A binder for this site on bacterial 2,3,4,5-tetrahydropyridine-2,6-dicarboxylate N-acetyltransferase had to match an uneven surface: leucines and methionines interspersed with small glycines and alanines, along with a few polar and charged side chains, spread across strands, loops and a helix.

The target sequence: MPIYQLDGVSPDIAEDSWVAPDANVIGNVRIEEGASVWFGCTIRGDNETIVIGKGSNVQENTVMHTDPGCPLTIGEGCTIGHKAMLHGCTIGENSLIGMGATVLNGAKIGKNCLIGAGALVTEGKVIPDGSLVMGAPGKVVRTLDEAAINGLRGSALHYQQNMRRFRAGLVAL

The starting design, an 80-residue minibinder: SFVNYDDLPPEEQRELYHEQIAMVALHMREFMGRDAFYAWLKADGYNPSRDEEDMVRAFIQLLKFSPEEVEGALAAYRRR

This is the structural model for those sequences.
């Protein structure tokens, strides 16, 4: 597994989490219980702390990095879709970042948010809890009700089950 | 580096908006898995058939998009 210590700082990876065999995880990164990091991801913790919260999934080819003063925190039960670009941002619990979305330094995504595919959340932007965001630049187009918020939980739960399947059954040939 | 959507002609903005709605539905179906997505829509009273387009419609309605937005998004879905 390409998991790296940098300058004496090692990733802190929970025993009951899962990191795909080809994902790169470097330095100051904390991966909490039930979380998963999928194939081709690069998570470079050579600046501020990167936290992947409990039960969150970081899907294929996602890039995560930080600048000084801009730590990256993913809350509990988040879904980070394929090829996301996350840079020095905060993502509240139970939020979903659509595939190919970009979230830049200092942006604060509230809890229970749905960020649409390819959306661009610019630096320092504050997205209120329960927002549906679409476009580049990203704009709040709807407020999610409880039913939609429960759907976001379903996404995270599906990936928690799927990572256990991969953790138990994936065999290199 | 990114295309600013606000700079596109109005017709293109409308088309892209509909495509984005359709993609949100497809992402949720994929991320939840087909069976859980279906069960969730039924539990919230939308009662789709197991036809994928019918589930996509129910999801877009769950997000409270207007009938016009629903039809625009479904047209975008069909073109994929």
């Amino acid at each position: 597994m390409p998991i790296y210590q940098l300058d004496g700082v090692s990733p802190d990876i929970a025993e009951d989490s899962w990191v795909a065999p080809d994902a790169n995880v470097i330095g100051n990164v904390r991966i909490e219980e039930g979380a998963s990091v999928w194939f081709g991801c690069t998570i470079r913790g050579d600046n501020e702390t990167i936290v992947i919260g409990k039960g969150s999934n970081v899907q294929e080819n996602t890039v995560m990095h930080t600048d000084p003063g801009c730590p990256l925190t993913i809350g509990e039960g988040c879904t980070i879709g394929h090829k996301a670009m996350l840079h020095g941002c905060t993502i509240g619990e139970n939020s979903l970042i659509g595939m190919g979305a970009t979230v830049l330094n200092g942006a604060k995504i509230g809890k229970n948010c749905l960020i649409g595919a390819g959306a661009l959340v610019t630096e320092g932007k504050v997205i209120p809890d329960g927002s549906l965001v679409m476009g580049a630049p990203g704009k709040v187009v709807r407020t999610l009700d409880e039913a939609a918020i429960n759907g976001l939980r379903g996404s995270a739960l599906h990936y928690q089950q799927n990572m256990r399947r991969f953790r138990a059954g994936l065999v290199a040939l | 580096s990114f295309v600013n959507y606000d700079d596109l002609p109005p017709e293109e903005q409308r088309e892209l908006y509909h495509e984005q709605i359709a993609m949100v539905a497809l992402h949720m179906r994929e991320f939840m898995g087909r069976d859980a997505f279906y069960a969730w829509l039924k539990a919230d009273g939308y009662n789709p058939s197991r036809d994928e387009e019918d589930m996509v419609r129910a999801f877009i309605q769950l997000l409270k998009f207007s009938p016009e937005e629903v039809e625009g998004a479904l047209a975008a879905y069909r073109r994929r």

All structures and binding outcomes here were predicted by computer, and none was measured. Each trial made two swaps in the incumbent, the best binder design up to that point, and was compared with it.

## Trial 1: D6E and M32D

Binder D6, in the N-terminal loop, formed a salt bridge with target K139. M32, in helix 1, lay against target G151, G154 and S155 and hydrogen-bonded through its backbone to H158. With D6E and M32D, the design was a far poorer predicted binder. It could not be placed reliably, but burying a carboxylate against the target helix seemed a likelier cause than lengthening an existing acid.

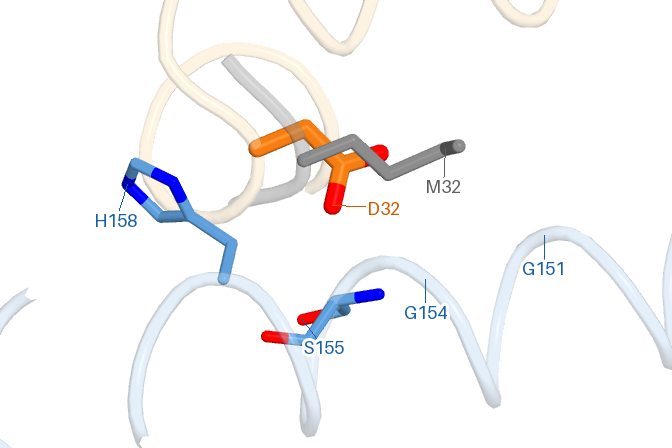
M32D beside target G151, G154, S155 and H158, with the old side chain gray, the new one orange and target residues blue. Throughout, dashed lines are the polar contacts of just the one model drawn; the description keeps to bonds found in a majority of the models.

## Trial 2: Y17W and E30N

In helix 1, Y17W enlarged a ring resting on target M134, and E30N neutralized an acid that grazed H82, M99 and H158. The variant was expected to be a much weaker binder. The tryptophan reached target M134 and V141, but binder I21 lost M134, suggesting that the larger ring displaced a useful neighbor.

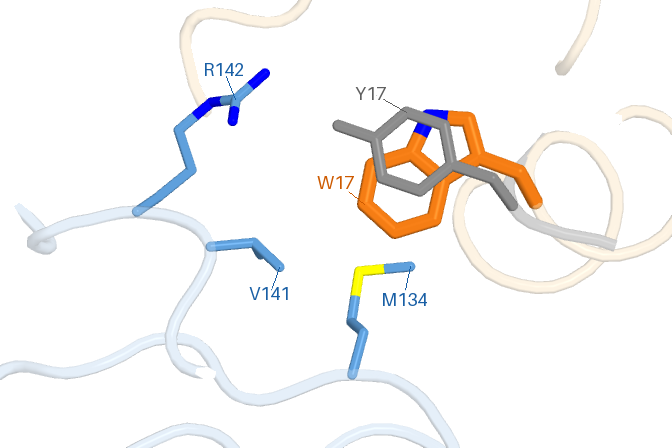
Y17W with target M134, V141 and R142.

## Trial 3: F2L and I21W

F2L changed a loop residue touching target T102 and L120, while I21W changed a helix 1 contact with M134. Predicted binding fell sharply, and no dependable pose emerged. Tryptophan may have been too bulky beside M134, although losing the phenylalanine could also have mattered.

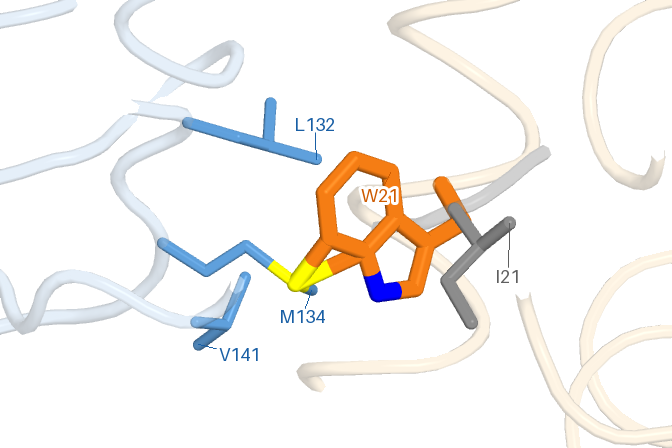
I21W near target L132, M134 and V141.

## Trial 4: F2Y and D44M

F2Y added a hydroxyl to the ring beside target T102 and L120, and D44M replaced a helix 2 acid that scarcely reached A147. This was a better predicted binder and became the incumbent. Binder Y2 met target L120, A136 and P137, M44 settled against A147, and binder W40 moved its hydrogen bond from A147 to N150. Improved packing at either swapped position could have explained the gain.

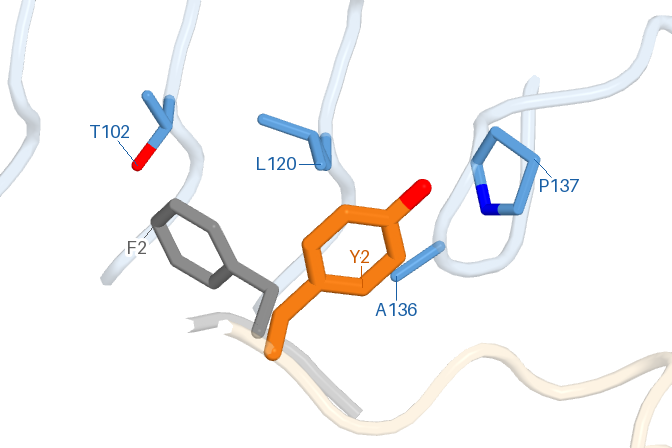
F2Y among target T102, L120, A136 and P137.

## Trial 5: M32T and L62G

M32T shortened the side chain lying over target G154 and S155, and L62G removed the helix 3 side chain covering A147 and A148. A far poorer predicted binder resulted. Threonine kept S155 and the backbone bond to H158, while glycine only brushed target D145. Both swaps probably uncovered the target helix, and glycine may also have destabilized helix 3.

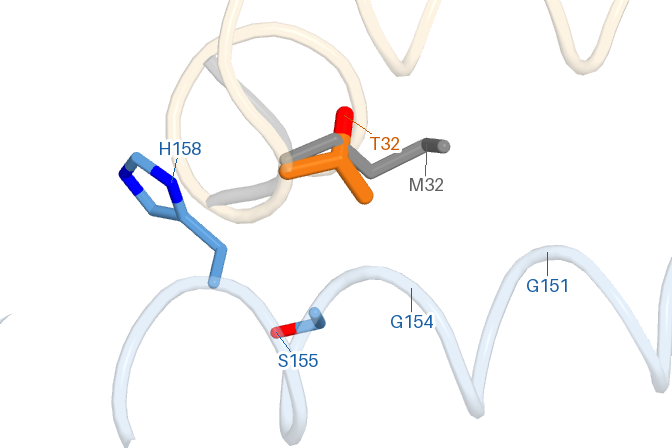
M32T against target G151, G154, S155 and H158.

## Trial 6: M32Y and M44V

M32Y put a ring where methionine had met target G154, S155 and H158, and M44V shortened the residue touching A147. The design was expected to be a weaker binder. Tyrosine hydrogen-bonded to the target G151 backbone but gave up S155 and H158. Valine made no lasting contact, and binder W40 lost target N150. Together these losses apparently outweighed the new bond.

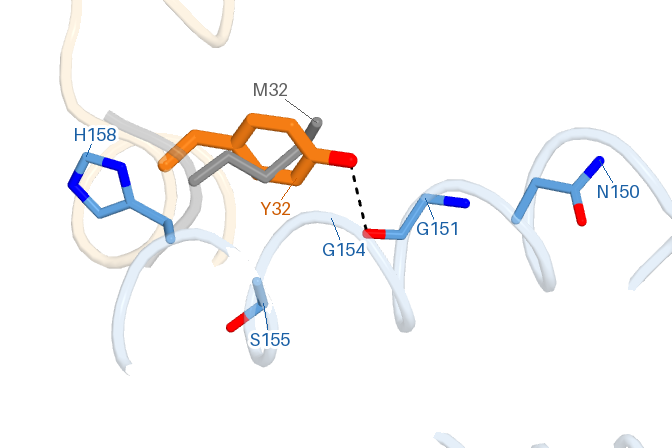
M32Y with target N150, G151, G154, S155 and H158.

## Trial 7: Q20R and W40Y

Binder Q20 touched target M134 from helix 1, while W40, in helix 2, hydrogen-bonded to N150 and lay against G151. Q20R and W40Y left predicted binding about the same, and neither was kept. Arginine reached target M134 and G135, and tyrosine bonded to the A147 backbone. Contacts lost by binder Y2 and Y5 may have offset these additions.

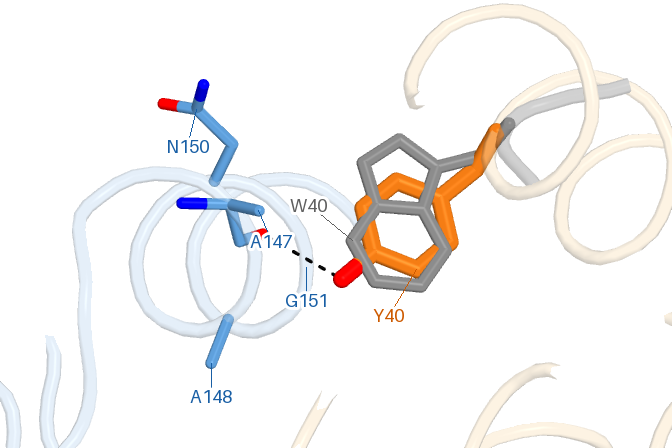
W40Y beside target A147, A148, N150 and G151.

## Trial 8: I21N and L62F

I21N made the contact with target M134 polar, and L62F enlarged the residue over A147 and A148. The pair gave a much poorer predicted binder, with no trustworthy pose. An amide would be a poor partner for methionine, and a rigid ring might crowd the alanines, but the effects could not be separated.

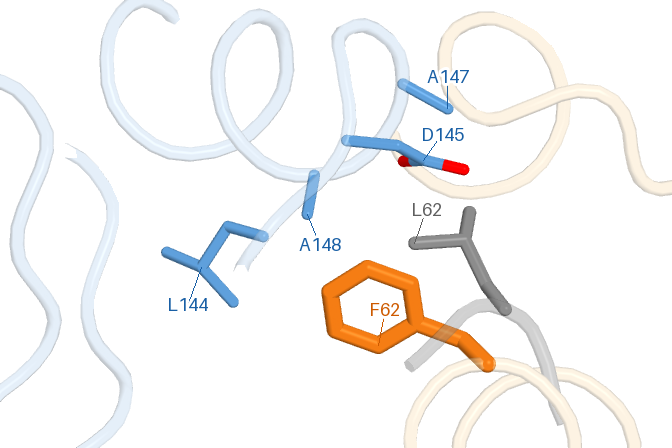
L62F, laid onto the earlier design's pose, with target L144, D145, A147 and A148.

## Trial 9: Y17E and H27V

Y17E replaced the ring on target M134, and H27V replaced a helix 1 histidine touching M99 and A117. Expected binding was essentially unchanged, so the incumbent stayed. Glutamate only skimmed M134, valine kept M99, and binder F31 gained target G81 and H82. Neither original ring appeared indispensable.

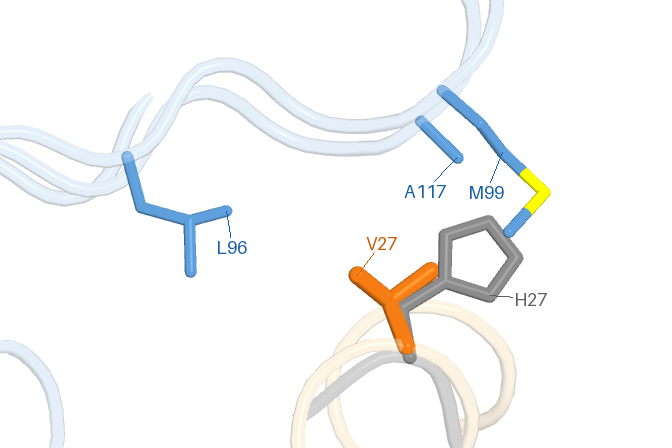
H27V near target L96, M99 and A117.

## Trial 10: Y5D and M44N

Binder Y5 lay on the target's G135 and A136 loop, sharing a backbone hydrogen bond with A136, while M44 touched A147. Y5D and M44N produced a better predicted binder, and both were carried forward. Aspartate preserved that bond and added another to the A136 backbone, plausibly securing the binder's loop. Asparagine still touched A147, and binder W40 switched back to it from N150, so either swap could have helped.

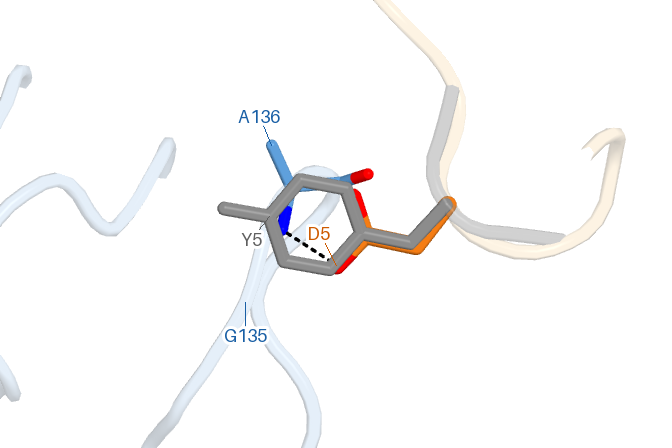
Y5D against target G135 and A136.

## Trial 11: N4H and I21A

N4H altered a loop residue touching target P137, and I21A trimmed the side chain on M134. The variant was expected to be a weaker binder. Histidine found no steady partner, and alanine hardly reached M134. Binder L16 and Y17 gained contacts, but D5 lost its bonds to target A136 and Y2 left L120, suggesting that the N-terminal loop had slipped.

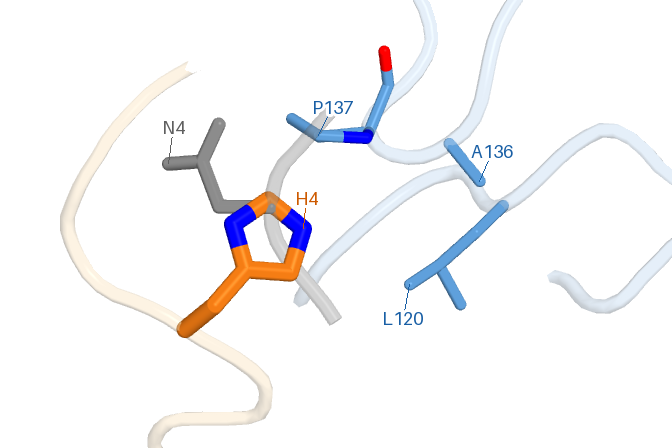
N4H, with the old binder laid onto the new pose, near target L120, A136 and P137.

## Trial 12: I21K and E69S

I21K introduced a charge at the contact with target M134, while E69S removed the helix 4 acid paired with R142. This was a far poorer predicted binder. Lysine still touched M134, but serine had no stable contact, and binder D5 again lost its bonds to target A136. New hydrogen bonds from binder Q20 evidently could not offset some combination of these losses and a charge on a nonpolar patch.

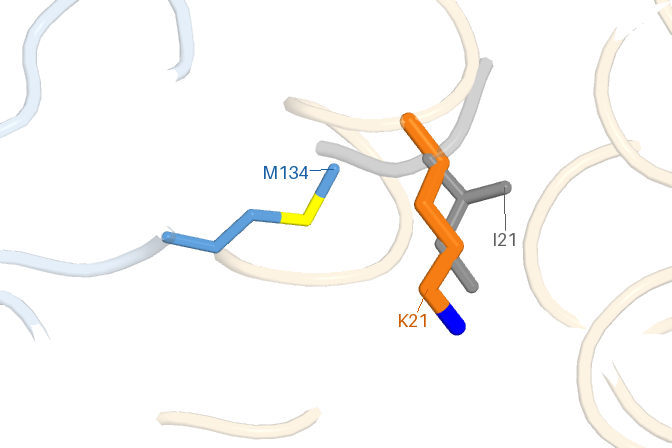
I21K beside target M134.

## Trial 13: H27D and W40Y

Binder H27 rested on target M99, and W40 covered A147 and G151 while bonding to the A147 backbone. With H27D and W40Y, the design was expected to be a stronger binder and became the incumbent. Aspartate added a hydrogen bond to the M99 backbone, and tyrosine preserved the tryptophan's contacts. Binder M23, M28 and F31 gained target A117, L114 and Y159, respectively. Helix 1 may have seated better, though neither swap was tested alone.

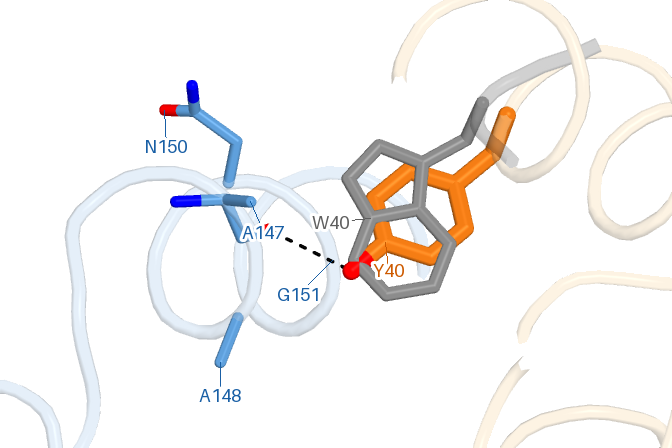
W40Y with target A147, A148, N150 and G151.

## Trial 14: N4L and D6Q

N4L replaced a residue in light contact with target A136 and P137, and D6Q removed the charge paired with K139. The result was a comparable predicted binder and was not adopted. Leucine fitted more closely against A136 and P137, while glutamine only grazed P137. The salt bridge seemed dispensable, unless the added packing masked its loss.

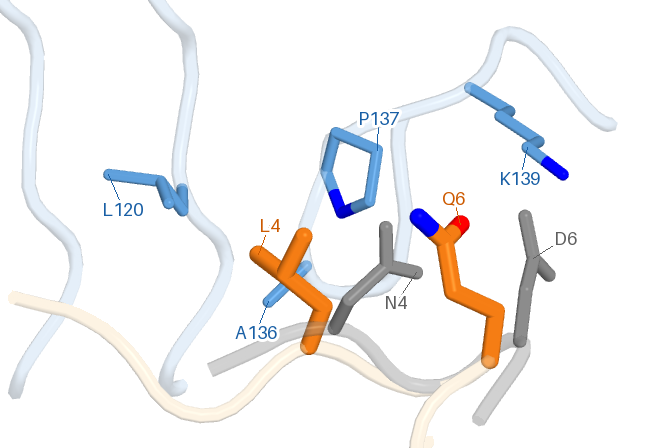
N4L and D6Q near target L120, A136, P137 and K139.

## Trial 15: Y40W and F65N

Y40W restored tryptophan at the contact with target A147 and G151, and F65N replaced a loop ring lying on L132 and R142. The design was expected to be a far weaker binder, and its placement was uncertain. Because earlier incumbents had accommodated tryptophan, suspicion fell mainly on losing the phenylalanine's nonpolar surface.

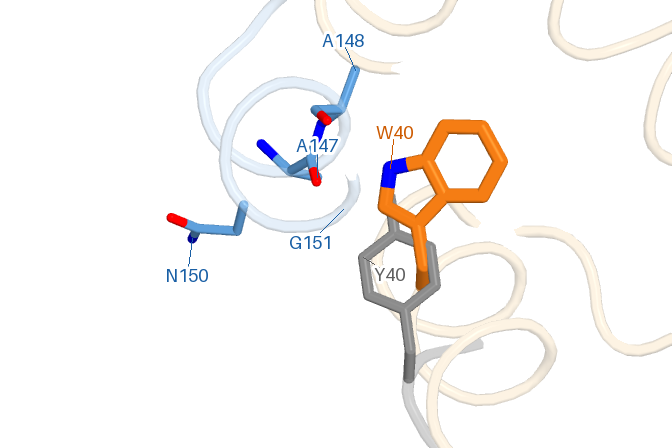
Y40W, laid onto the earlier design's pose, with target A147, A148, N150 and G151.

## Trial 16: L63D and F65V

Binder L63, in helix 3, loosely bordered target L132, R142, L144 and A148, while F65 covered L132 and R142. L63D with F65V made a much poorer predicted binder. No reliable pose was available, but a charge beside target leucines and a valine too short to replace the ring were both plausible causes.

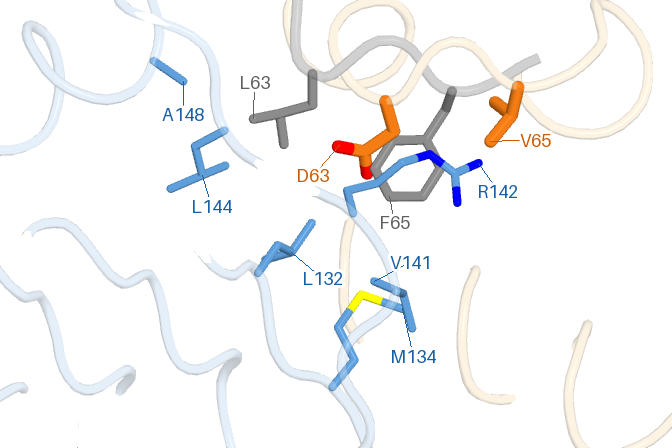
L63D and F65V, laid onto the earlier design's pose, with target L132, M134, V141, R142, L144 and A148.

## Trial 17: Y40F and K64H

Y40F removed the hydroxyl bonded to the target A147 backbone, and K64H replaced a loop lysine paired with D145. Predicted binding hardly moved, and the incumbent remained. Phenylalanine still covered target A147 and G151, and histidine hydrogen-bonded to D145. The ring at binder position 40 thus appeared more important than its hydrogen bond.

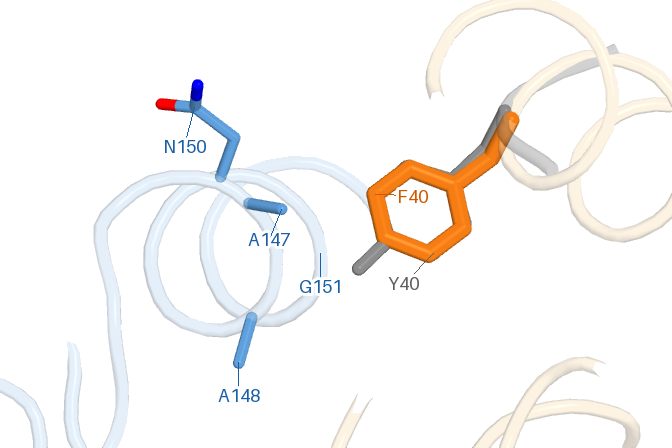
Y40F against target A147, A148, N150 and G151.

## Trial 18: N4L and L63Y

N4L again changed the residue skimming target A136 and P137, while L63Y enlarged the one bordering L132, R142, L144 and A148. The combination was a poorer predicted binder. Tyrosine reached target L114, L144 and A148, but leucine now sat on M134 and G135, and binder D5 lost A136 entirely. Since N4L had been tolerated alongside D6Q, the bulky tyrosine may have shifted the binder.

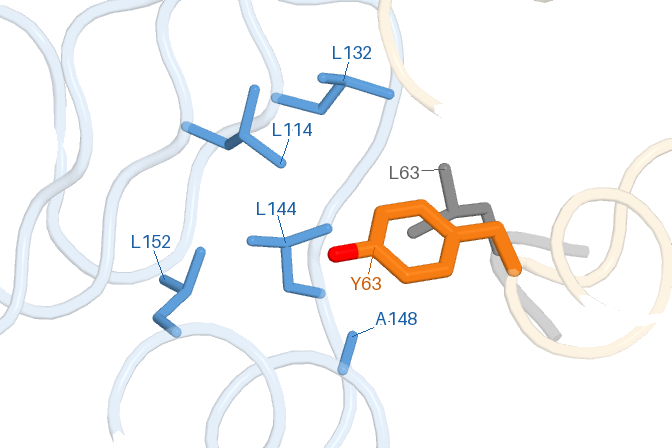
L63Y among target L114, L132, L144, A148 and L152.

## The resulting design

The best design came from trial 13 and was a far better predicted binder than the start, differing from it by F2Y, Y5D, H27D, W40Y and D44N.

Its sequence: SYVNDDDLPPEEQRELYHEQIAMVALDMREFMGRDAFYAYLKANGYNPSRDEEDMVRAFIQLLKFSPEEVEGALAAYRRR

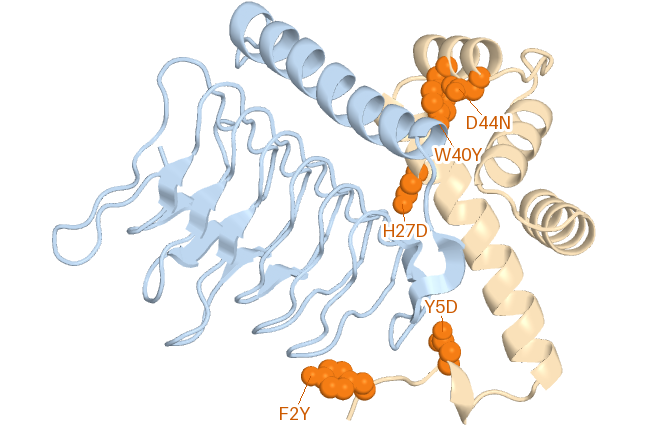
The whole final complex, with the target pale blue, the binder pale orange and side chains that differ from the start as orange spheres.

## What the predictions favored

The predictions favored a closely fitted nonpolar center. On binder helix 1, I21 met target M134, V24 and M28 covered nearby leucines, F31 spanned a patch including L96, M99 and Y159, and M32 lay along the helix at G151 and G154. V24, M28 and F31 were never swapped, so their importance was inferred from contacts alone. Elsewhere, the favored binder had an aromatic ring at position 40 and leucine at 62 against the target helix, with phenylalanine at 65 over target L132 and R142.

Around that center, the improved designs carried tyrosine at binder position 2 and aspartates at 5 and 27, whose short side chains hydrogen-bonded to target backbone. Each arrived with a second swap, leaving its own contribution uncertain. Binder positions 6, 17, 20 and 64 each tolerated a substitution, whereas the salt bridge from E69 to target R142 was removed only in a much poorer predicted binder.

The changes to avoid, with the same caution about paired swaps, were replacing binder I21, M32, L62 or F65, putting charge or bulk at 63, and placing tryptophan at 17. Extra contacts did not improve predicted binding in any design where binder D5 lost its hydrogen bonds to target A136.